Designing a minibinder against a CobE/GbiG domain protein

The target is a CobE/GbiG C-terminal domain-containing protein from Nostocales.

Target sequence: MQVDLLFLQVLWVGIGCQKGISSLLINTAIEKIFLEHQLSRCQISGMATIESKAAEMGLKDFCLVYNLPLKTFTAENLANVCVPHPAKIVEKRMGTPSVAEASAILAASEITSVGVRLLVPKQIFRLPGEVGTVTIAVAQAVILCPVKNL

Starting binder sequence: SRIKREFLRLSRELAKVAPPKFRKRIEYIIREAEKGEEVKLSDFLQGILGQILKIMEVKKSDPELYKELMKFMQDFSNLLIEFQKEMARRQ

Computed backbone of the complex, before any changes:
């Protein structure tokens, strides 16, 4: 019996943001990053961030407009995430993973059956005339989808 | 193209049976596929397959919907395989 192996690649977008950022800033950052990395927003399974940012109106509005779930994680969960090349942690140097990277990895890890890759490491983005900055990271979850041999 | 036409037909049928909270996301993917380039069809197919998997996880206790979703999963997977073979043939 032969089964063709089909691997699905879905994306989780991790976001770190300052207070009061707009949905326009978020949308613009994602558009630029996805265009630059030749990624499709249709493959986004959801947005991820730290619990304290769940109430940010710009983020909530963005998720509503694009019909994307928002997954949140505690600071403790995020602090325990290991990056692919874990560096020696030097607390005084603030070498911990960003909220954007850690939340994207954790969200993708919850759905993967094969593995997680950090496709886009943190990218810091701001717009002139807009308040604050956003940090965006993109993780890919690889999911095995069994397809019977035709 | 035939693969794009069949993708759109199947996606519209999926939207009719999908729970409301997933329907708007499926419709977004349909709109992007209608205006998108053919070379991006693999991305749209993977987006739809991702949505089917999410619905199946949430609705695994609904056997009639689950049966329909399994059929959609196979049909979209076959389209993705067919598209990948067609793109390889063009190289």

All structures and changes in binding described here are computed predictions, not measurements.

1. The starting binder is the reference, the design to beat. The first candidate carries Gln46Asn/Gly47Ala/Ser77Met. On the binder's third helix, Gln46 hydrogen-bonds to the backbone of target Gln9 and rests against target Gln43, while Gly47 grazes target Cys42 and Gln43. Ser77, on the fourth helix, lies against target Val147. The candidate is a far poorer predicted binder and has no reliable placement on the target. Methionine may be too bulky for the serine's site, but three simultaneous mutations leave the cause open.

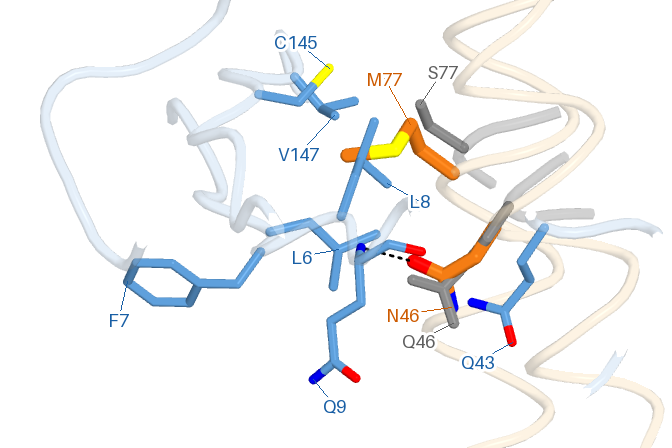
Gln46Asn and Ser77Met near target Gln9, Gln43 and Val147, with old side chains in gray, new ones in orange and target residues in blue. In every panel, a dashed line is a polar contact in that particular model; the text goes by what most predictions agree on, which may be fewer bonds.

2. Next comes Arg25Leu/Asp43Asn/Leu80His. Arg25, on the binder's second helix, hydrogen-bonds to the target backbone at Arg41, Ile44 and Tyr66 and leans on target Leu68. Binder Asp43 meets target Ser40, and binder Leu80 meets target Leu6. By the score, the result is far inferior, and its binding position is uncertain. Arginine can donate hydrogen bonds to several backbone carbonyls at once, whereas leucine's side chain donates none, so that loss is a plausible cause. A polar histidine may also suit target Leu6 poorly.

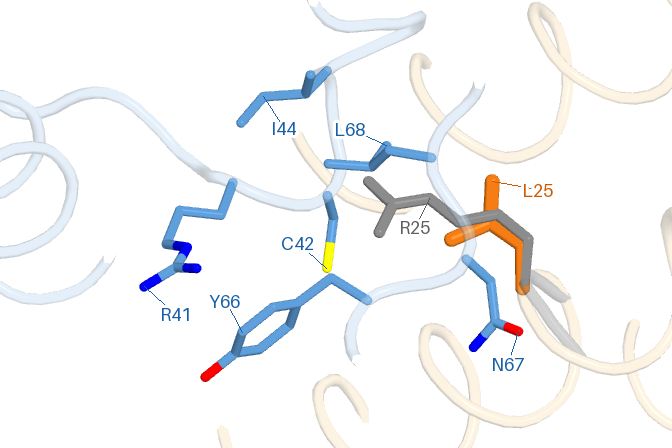
Arg25Leu overlaid on the reference pose, near target Arg41, Ile44, Tyr66 and Leu68.

3. Glu32Pro/Leu49Thr/Met73Leu alters three binder helices, at residues that contact target Cys42, Leu8 and Cys145, respectively. This is a much poorer predicted binder, with no dependable complex to inspect. Proline lacks the backbone NH used in helical hydrogen bonding and could distort the second helix. Threonine also offers target Leu8 less nonpolar surface than leucine does.

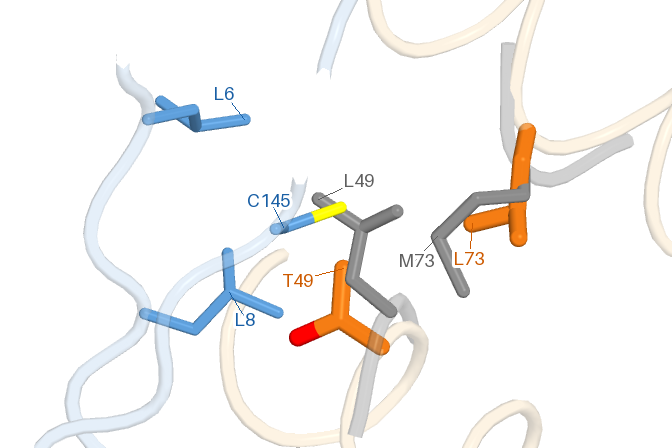
Met73Leu and Leu49Thr overlaid on the reference pose, near target Leu6, Leu8 and Cys145.

4. In Asp43Thr/Gln74Tyr/Ile81Trp, the aspartate being replaced sits against target Ser40. The other two positions are at the fringe, where Gln74 brushes target Val147 and Lys148 and Ile81 just reaches target Leu6. The candidate is far inferior by the score and cannot be placed with confidence. Large aromatic rings might not fit at this edge, and the β-branched threonine could strain its helix.

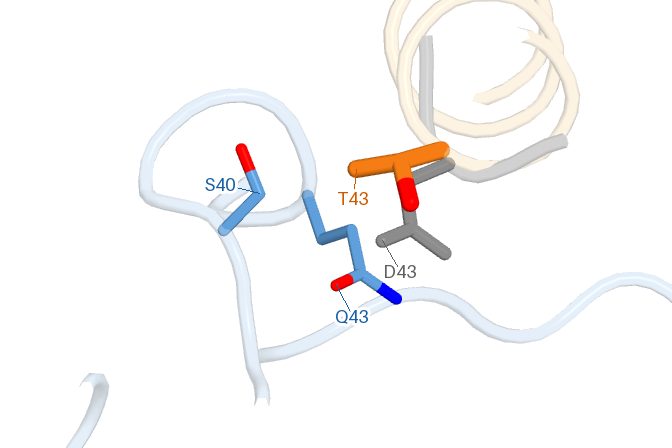
Asp43Thr beside target Ser40 and Gln43.

5. Ile29Trp/Gln74Val/Ile81Met changes the same two fringe positions along with binder Ile29, which rests on target Cys42. It makes a far poorer predicted binder, whose contacts cannot be assigned. In the reference, binder Tyr28, Ile29, Glu32 and Phe44 all gather around that cysteine, so tryptophan may overfill a crowded site.

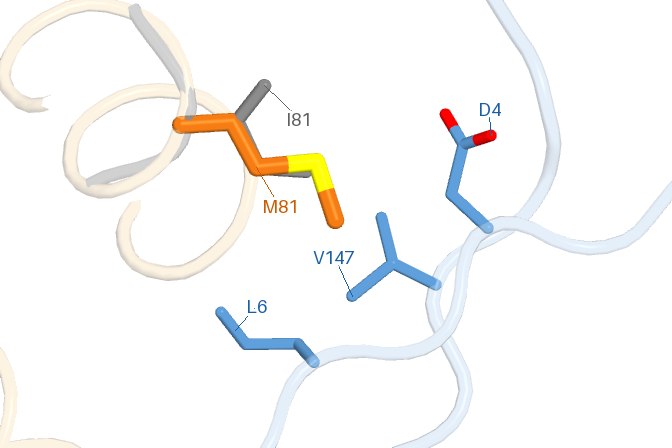
Ile81Met overlaid on the reference pose, near target Asp4, Leu6 and Val147.

6. The next candidate is Lys24Arg/Tyr28Thr/Ile81Met. Binder Lys24 lies along target Asn67, Tyr28 covers target Cys42, and Ile81 has its glancing contact with target Leu6. The score rates the candidate far inferior, and no trustworthy arrangement emerges. Replacing the tyrosine ring with a short side chain may uncover the cysteine. However, Ile81Met is shared with candidate 5 and could contribute to both results.

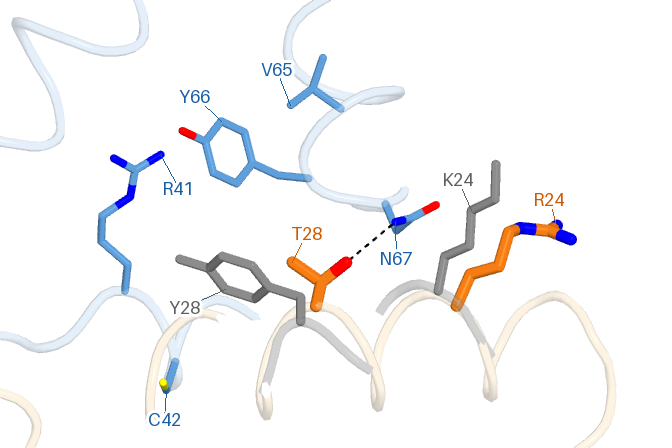
Tyr28Thr and Lys24Arg near target Cys42, Tyr66 and Asn67.

7. Asp43Ser/Gly47Phe/Leu80Val replaces the binder's partners for target Ser40 and Leu6, together with the glycine that skims target Cys42 and Gln43. Here we get a much poorer predicted binder with no settled position on the target. A glycine facing another protein often leaves little clearance, so a phenyl ring could hold the surfaces apart. The shorter valine may also fall short of target Leu6.

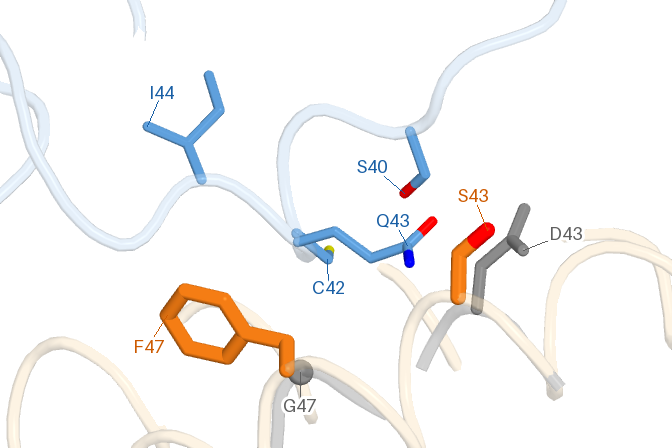
Asp43Ser and Gly47Phe overlaid on the reference pose, near target Ser40, Cys42 and Gln43.

8. Consider Asp43Arg/Lys60Asn/Asn78Asp. Binder Asp43 touches target Ser40, Lys60 sits in a loop with no lasting target contact, and Asn78 only grazes target Leu150. This candidate is far inferior by the score, and its placement is unresolved. Every mutation changes charge, and arginine adds length near target Arg41. Crowding or repulsion there is conceivable, but there are no contacts to confirm it.

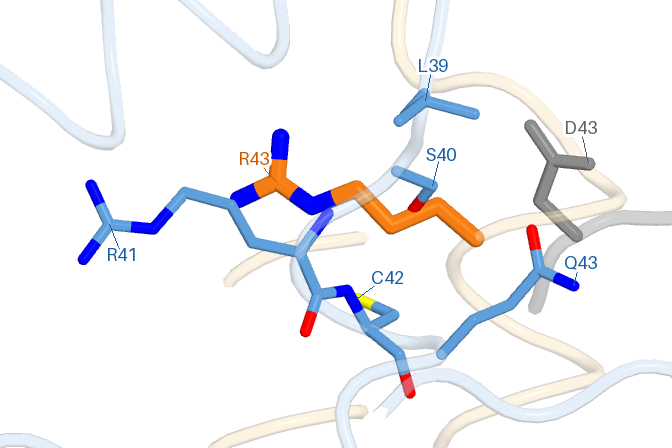
Asp43Arg overlaid on the reference pose, near target Ser40, Arg41 and Gln43.

9. Glu32Ala/Gln46Ser/Gln74His changes the glutamate beside target Cys42, the glutamine bonded to the backbone of target Gln9, and the fringe glutamine near target Val147 and Lys148. The result is a far poorer predicted binder that lacks a convincing bound structure. Alanine and serine may be too short to keep the old contacts. The starting binder is still the reference.

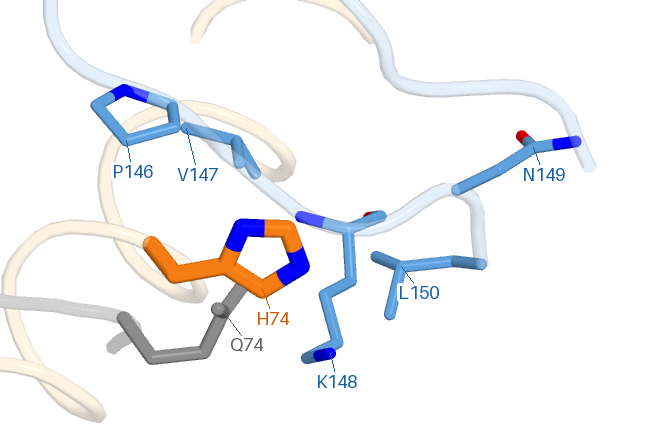
Gln74His near target Val147, Lys148 and Leu150.

10. Lys40Arg/Gly50Val/Gln74Glu acts on three lightly engaged positions. On the binder's third helix, Lys40 has no persistent target contact and Gly50 just reaches target Val10, while Gln74 on the fourth brushes target Val147 and Lys148. The candidate is a better predicted binder and becomes the reference, with all three mutations carried forward. Arg40 now hydrogen-bonds to the backbone of target Gln38 and Leu39, Val50 sits against target Val10, and Glu74 merely skims target Lys148. Elsewhere, binder Gln46 gains contact with target Leu8 and binder Lys54 gains a hydrogen bond to target Ser45, though binder Leu53 loses target Ile143. The arginine's hydrogen bonds and the nonpolar pairing of the valines probably explain the gain, but their shares cannot be separated.

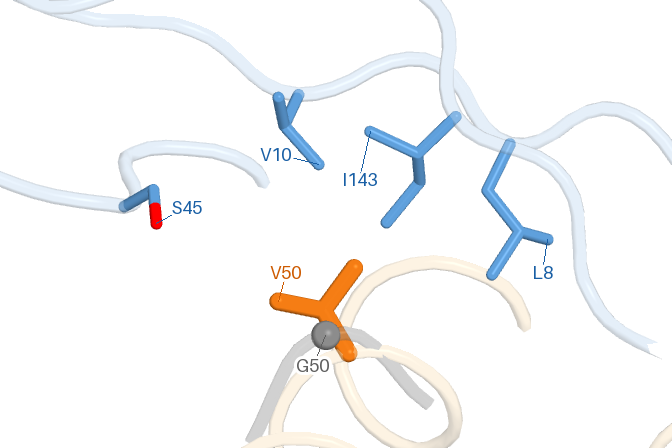
Gly50Val near target Leu8, Val10, Ser45 and Ile143.

11. Arg40Lys/Asp43Tyr/Leu80Ile is built on this new reference, in which Arg40 bonds to target Gln38 and Leu39, Asp43 contacts target Ser40 and Gln43, and Leu80 contacts target Leu6. By the score it is far inferior. Binder Tyr43 and Ile80 keep their predecessors' partners, whereas Lys40 finds no steady one. The lost backbone bonds are the likeliest factor: lysine matches arginine's charge but lacks its reach and its broad array of donors. The other two side chains may also fit less well despite staying in contact.

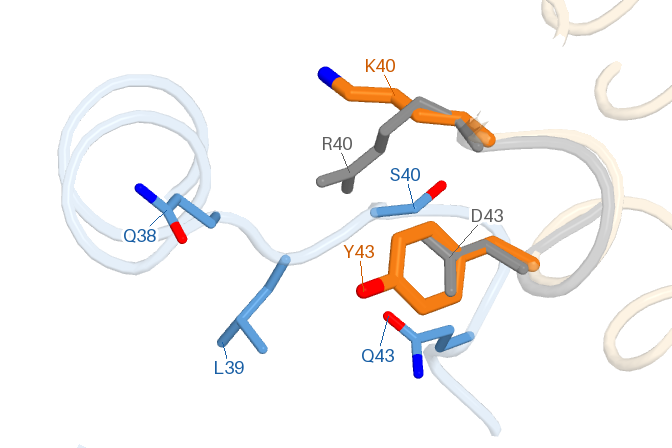
Asp43Tyr and Arg40Lys near target Gln38, Leu39, Ser40 and Gln43.

12. Arg40Lys/Leu49Tyr/Ser77Val replaces the same backbone-bonding arginine, the leucine on target Leu8 and the serine on target Val147. It is a much poorer predicted binder, and no reliable complex is obtained. Beyond the loss of arginine, tyrosine may be too large beside target Leu8, and a branched valine may fit badly at binder position 77.

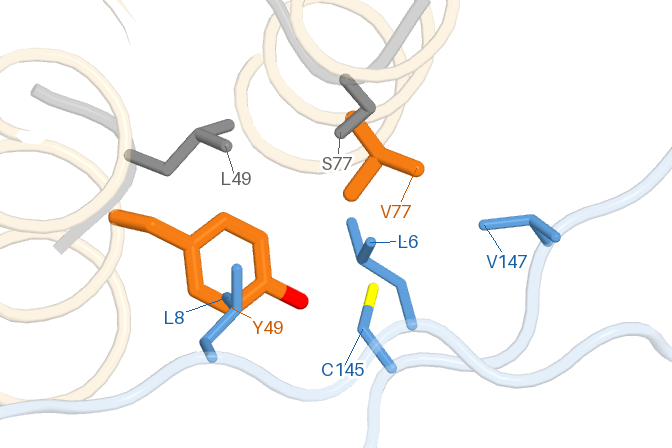
Ser77Val and Leu49Tyr near target Leu6, Leu8, Cys145 and Val147.

13. Arg40Asn/Asp43Gln/Gln46Asn changes three polar residues on the binder's third helix. Arg40 bonds to target Gln38 and Leu39, Asp43 touches target Ser40 and Gln43, and Gln46 lies on target Leu8 while bonding to target Gln9. The candidate is inferior by the score, though less severely than the previous two. Asn40 makes no stable contact. The binder's new Gln43 keeps both neighbors and adds a hydrogen bond to the backbone of target Gln38, which may partly replace the arginine's role. Asn46 preserves the Leu8 contact and Gln9 backbone bond on the target, suggesting that this mutation alone does not account for candidate 1.

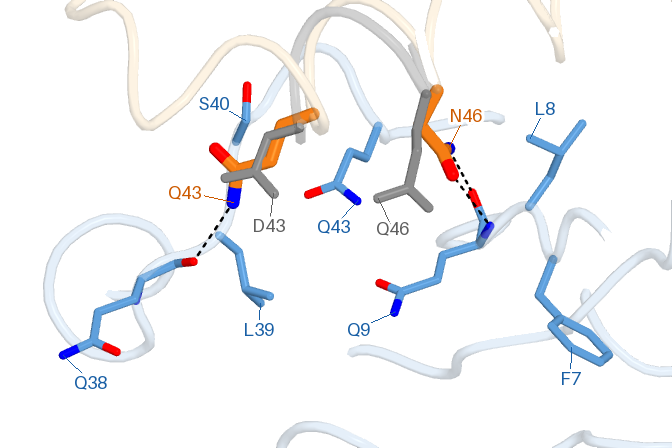
Gln46Asn and Asp43Gln near target Leu8, Gln9, Gln38, Ser40 and Gln43.

14. In Gly47Ala/Pro63Lys/Ser77Ala, the glycine lightly touches target Cys42, the proline on the fourth helix has no regular target partner, and the serine rests on target Val147. This candidate is superior by the score, and all three mutations pass into the reference. Ala47 now presses against target Cys42, Ala77 contacts target Leu150 in place of Val147, and Lys63 remains unengaged. A methyl group seems enough to close the gap at the cysteine, and all three replacements favor helix formation, which may steady the binder. None is tested alone. Gly47Ala was also in candidate 1, a reminder that a combination's outcome is no verdict on each member.

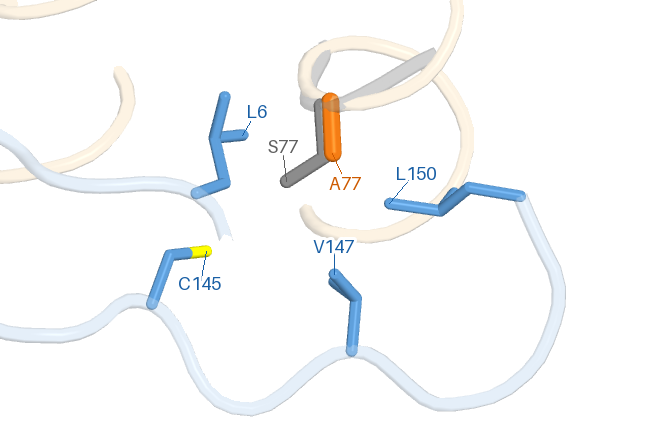
Ser77Ala near target Leu6, Cys145, Val147 and Leu150.

15. Arg40Tyr/Gln46Met/Ala47Tyr replaces the arginine, now bonded to the backbone of target Gln38, the glutamine engaging target Leu8 and Gln9, and the alanine on target Cys42. The candidate is a far poorer predicted binder without a credible bound position, so the reference stands. Methionine cannot reproduce the glutamine's hydrogen bonding, and tyrosine is an unlikely substitute for arginine. A ring at binder position 47 may also clash, as suspected in candidate 7.

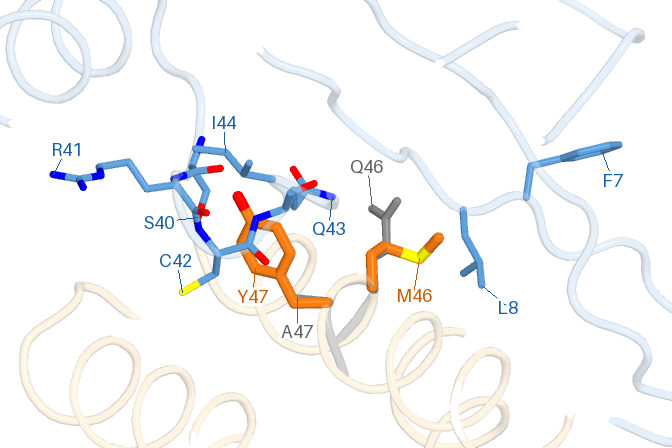
Gln46Met and Ala47Tyr overlaid on the reference pose, near target Leu8, Cys42 and Gln43.

The best design overall is candidate 14, a far better predicted binder than the start, with a confidently modelled interface. It carries Lys40Arg/Gly47Ala/Gly50Val/Pro63Lys/Gln74Glu/Ser77Ala.

Final binder sequence: SRIKREFLRLSRELAKVAPPKFRKRIEYIIREAEKGEEVRLSDFLQAILVQILKIMEVKKSDKELYKELMKFMEDFANLLIEFQKEMARRQ

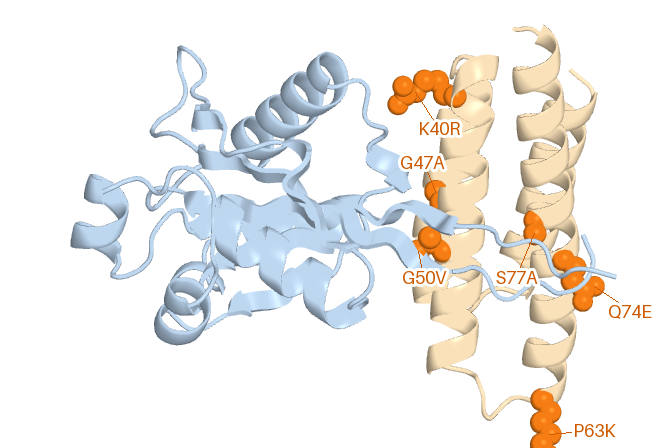
The whole final complex, with the target in pale blue, the binder in pale orange and the side chains that differ from the start as orange spheres.

The predictions favor a binder whose polar side chains reach the target's exposed backbone. Binder Arg25 bonds to target Arg41, Ile44 and Tyr66, Arg40 to target Gln38, Gln46 to target Gln9, and Lys54 to target Ser45. At position 40, arginine makes a contact that lysine and asparagine do not. At position 46, either amide side chain can make the bond.

They also favor close packing around target Cys42, supplied by binder Tyr28, Ile29, Glu32, Phe44 and a small Ala47. Aliphatic side chains suit the target's nonpolar strand and the adjoining loop, with binder Leu49, Val50 and Leu80 covering target Leu8, Val10 and Leu6. Near the target's C-terminus, binder Leu53 and Met73 meet target Pro146, Met73 also meets target Cys145, and binder Ala77 and Ile81 meet target Leu150.

The changes to avoid are less certain, because every mutation is tested with two others. The predictions argue against removing binder Arg25 or Arg40, putting an aromatic ring at position 47 or a larger side chain at 77, and disturbing the second helix around target Cys42 with proline or big changes in size. They favor keeping the established contacts while adding backbone hydrogen bonds and modest nonpolar groups where the surfaces nearly meet.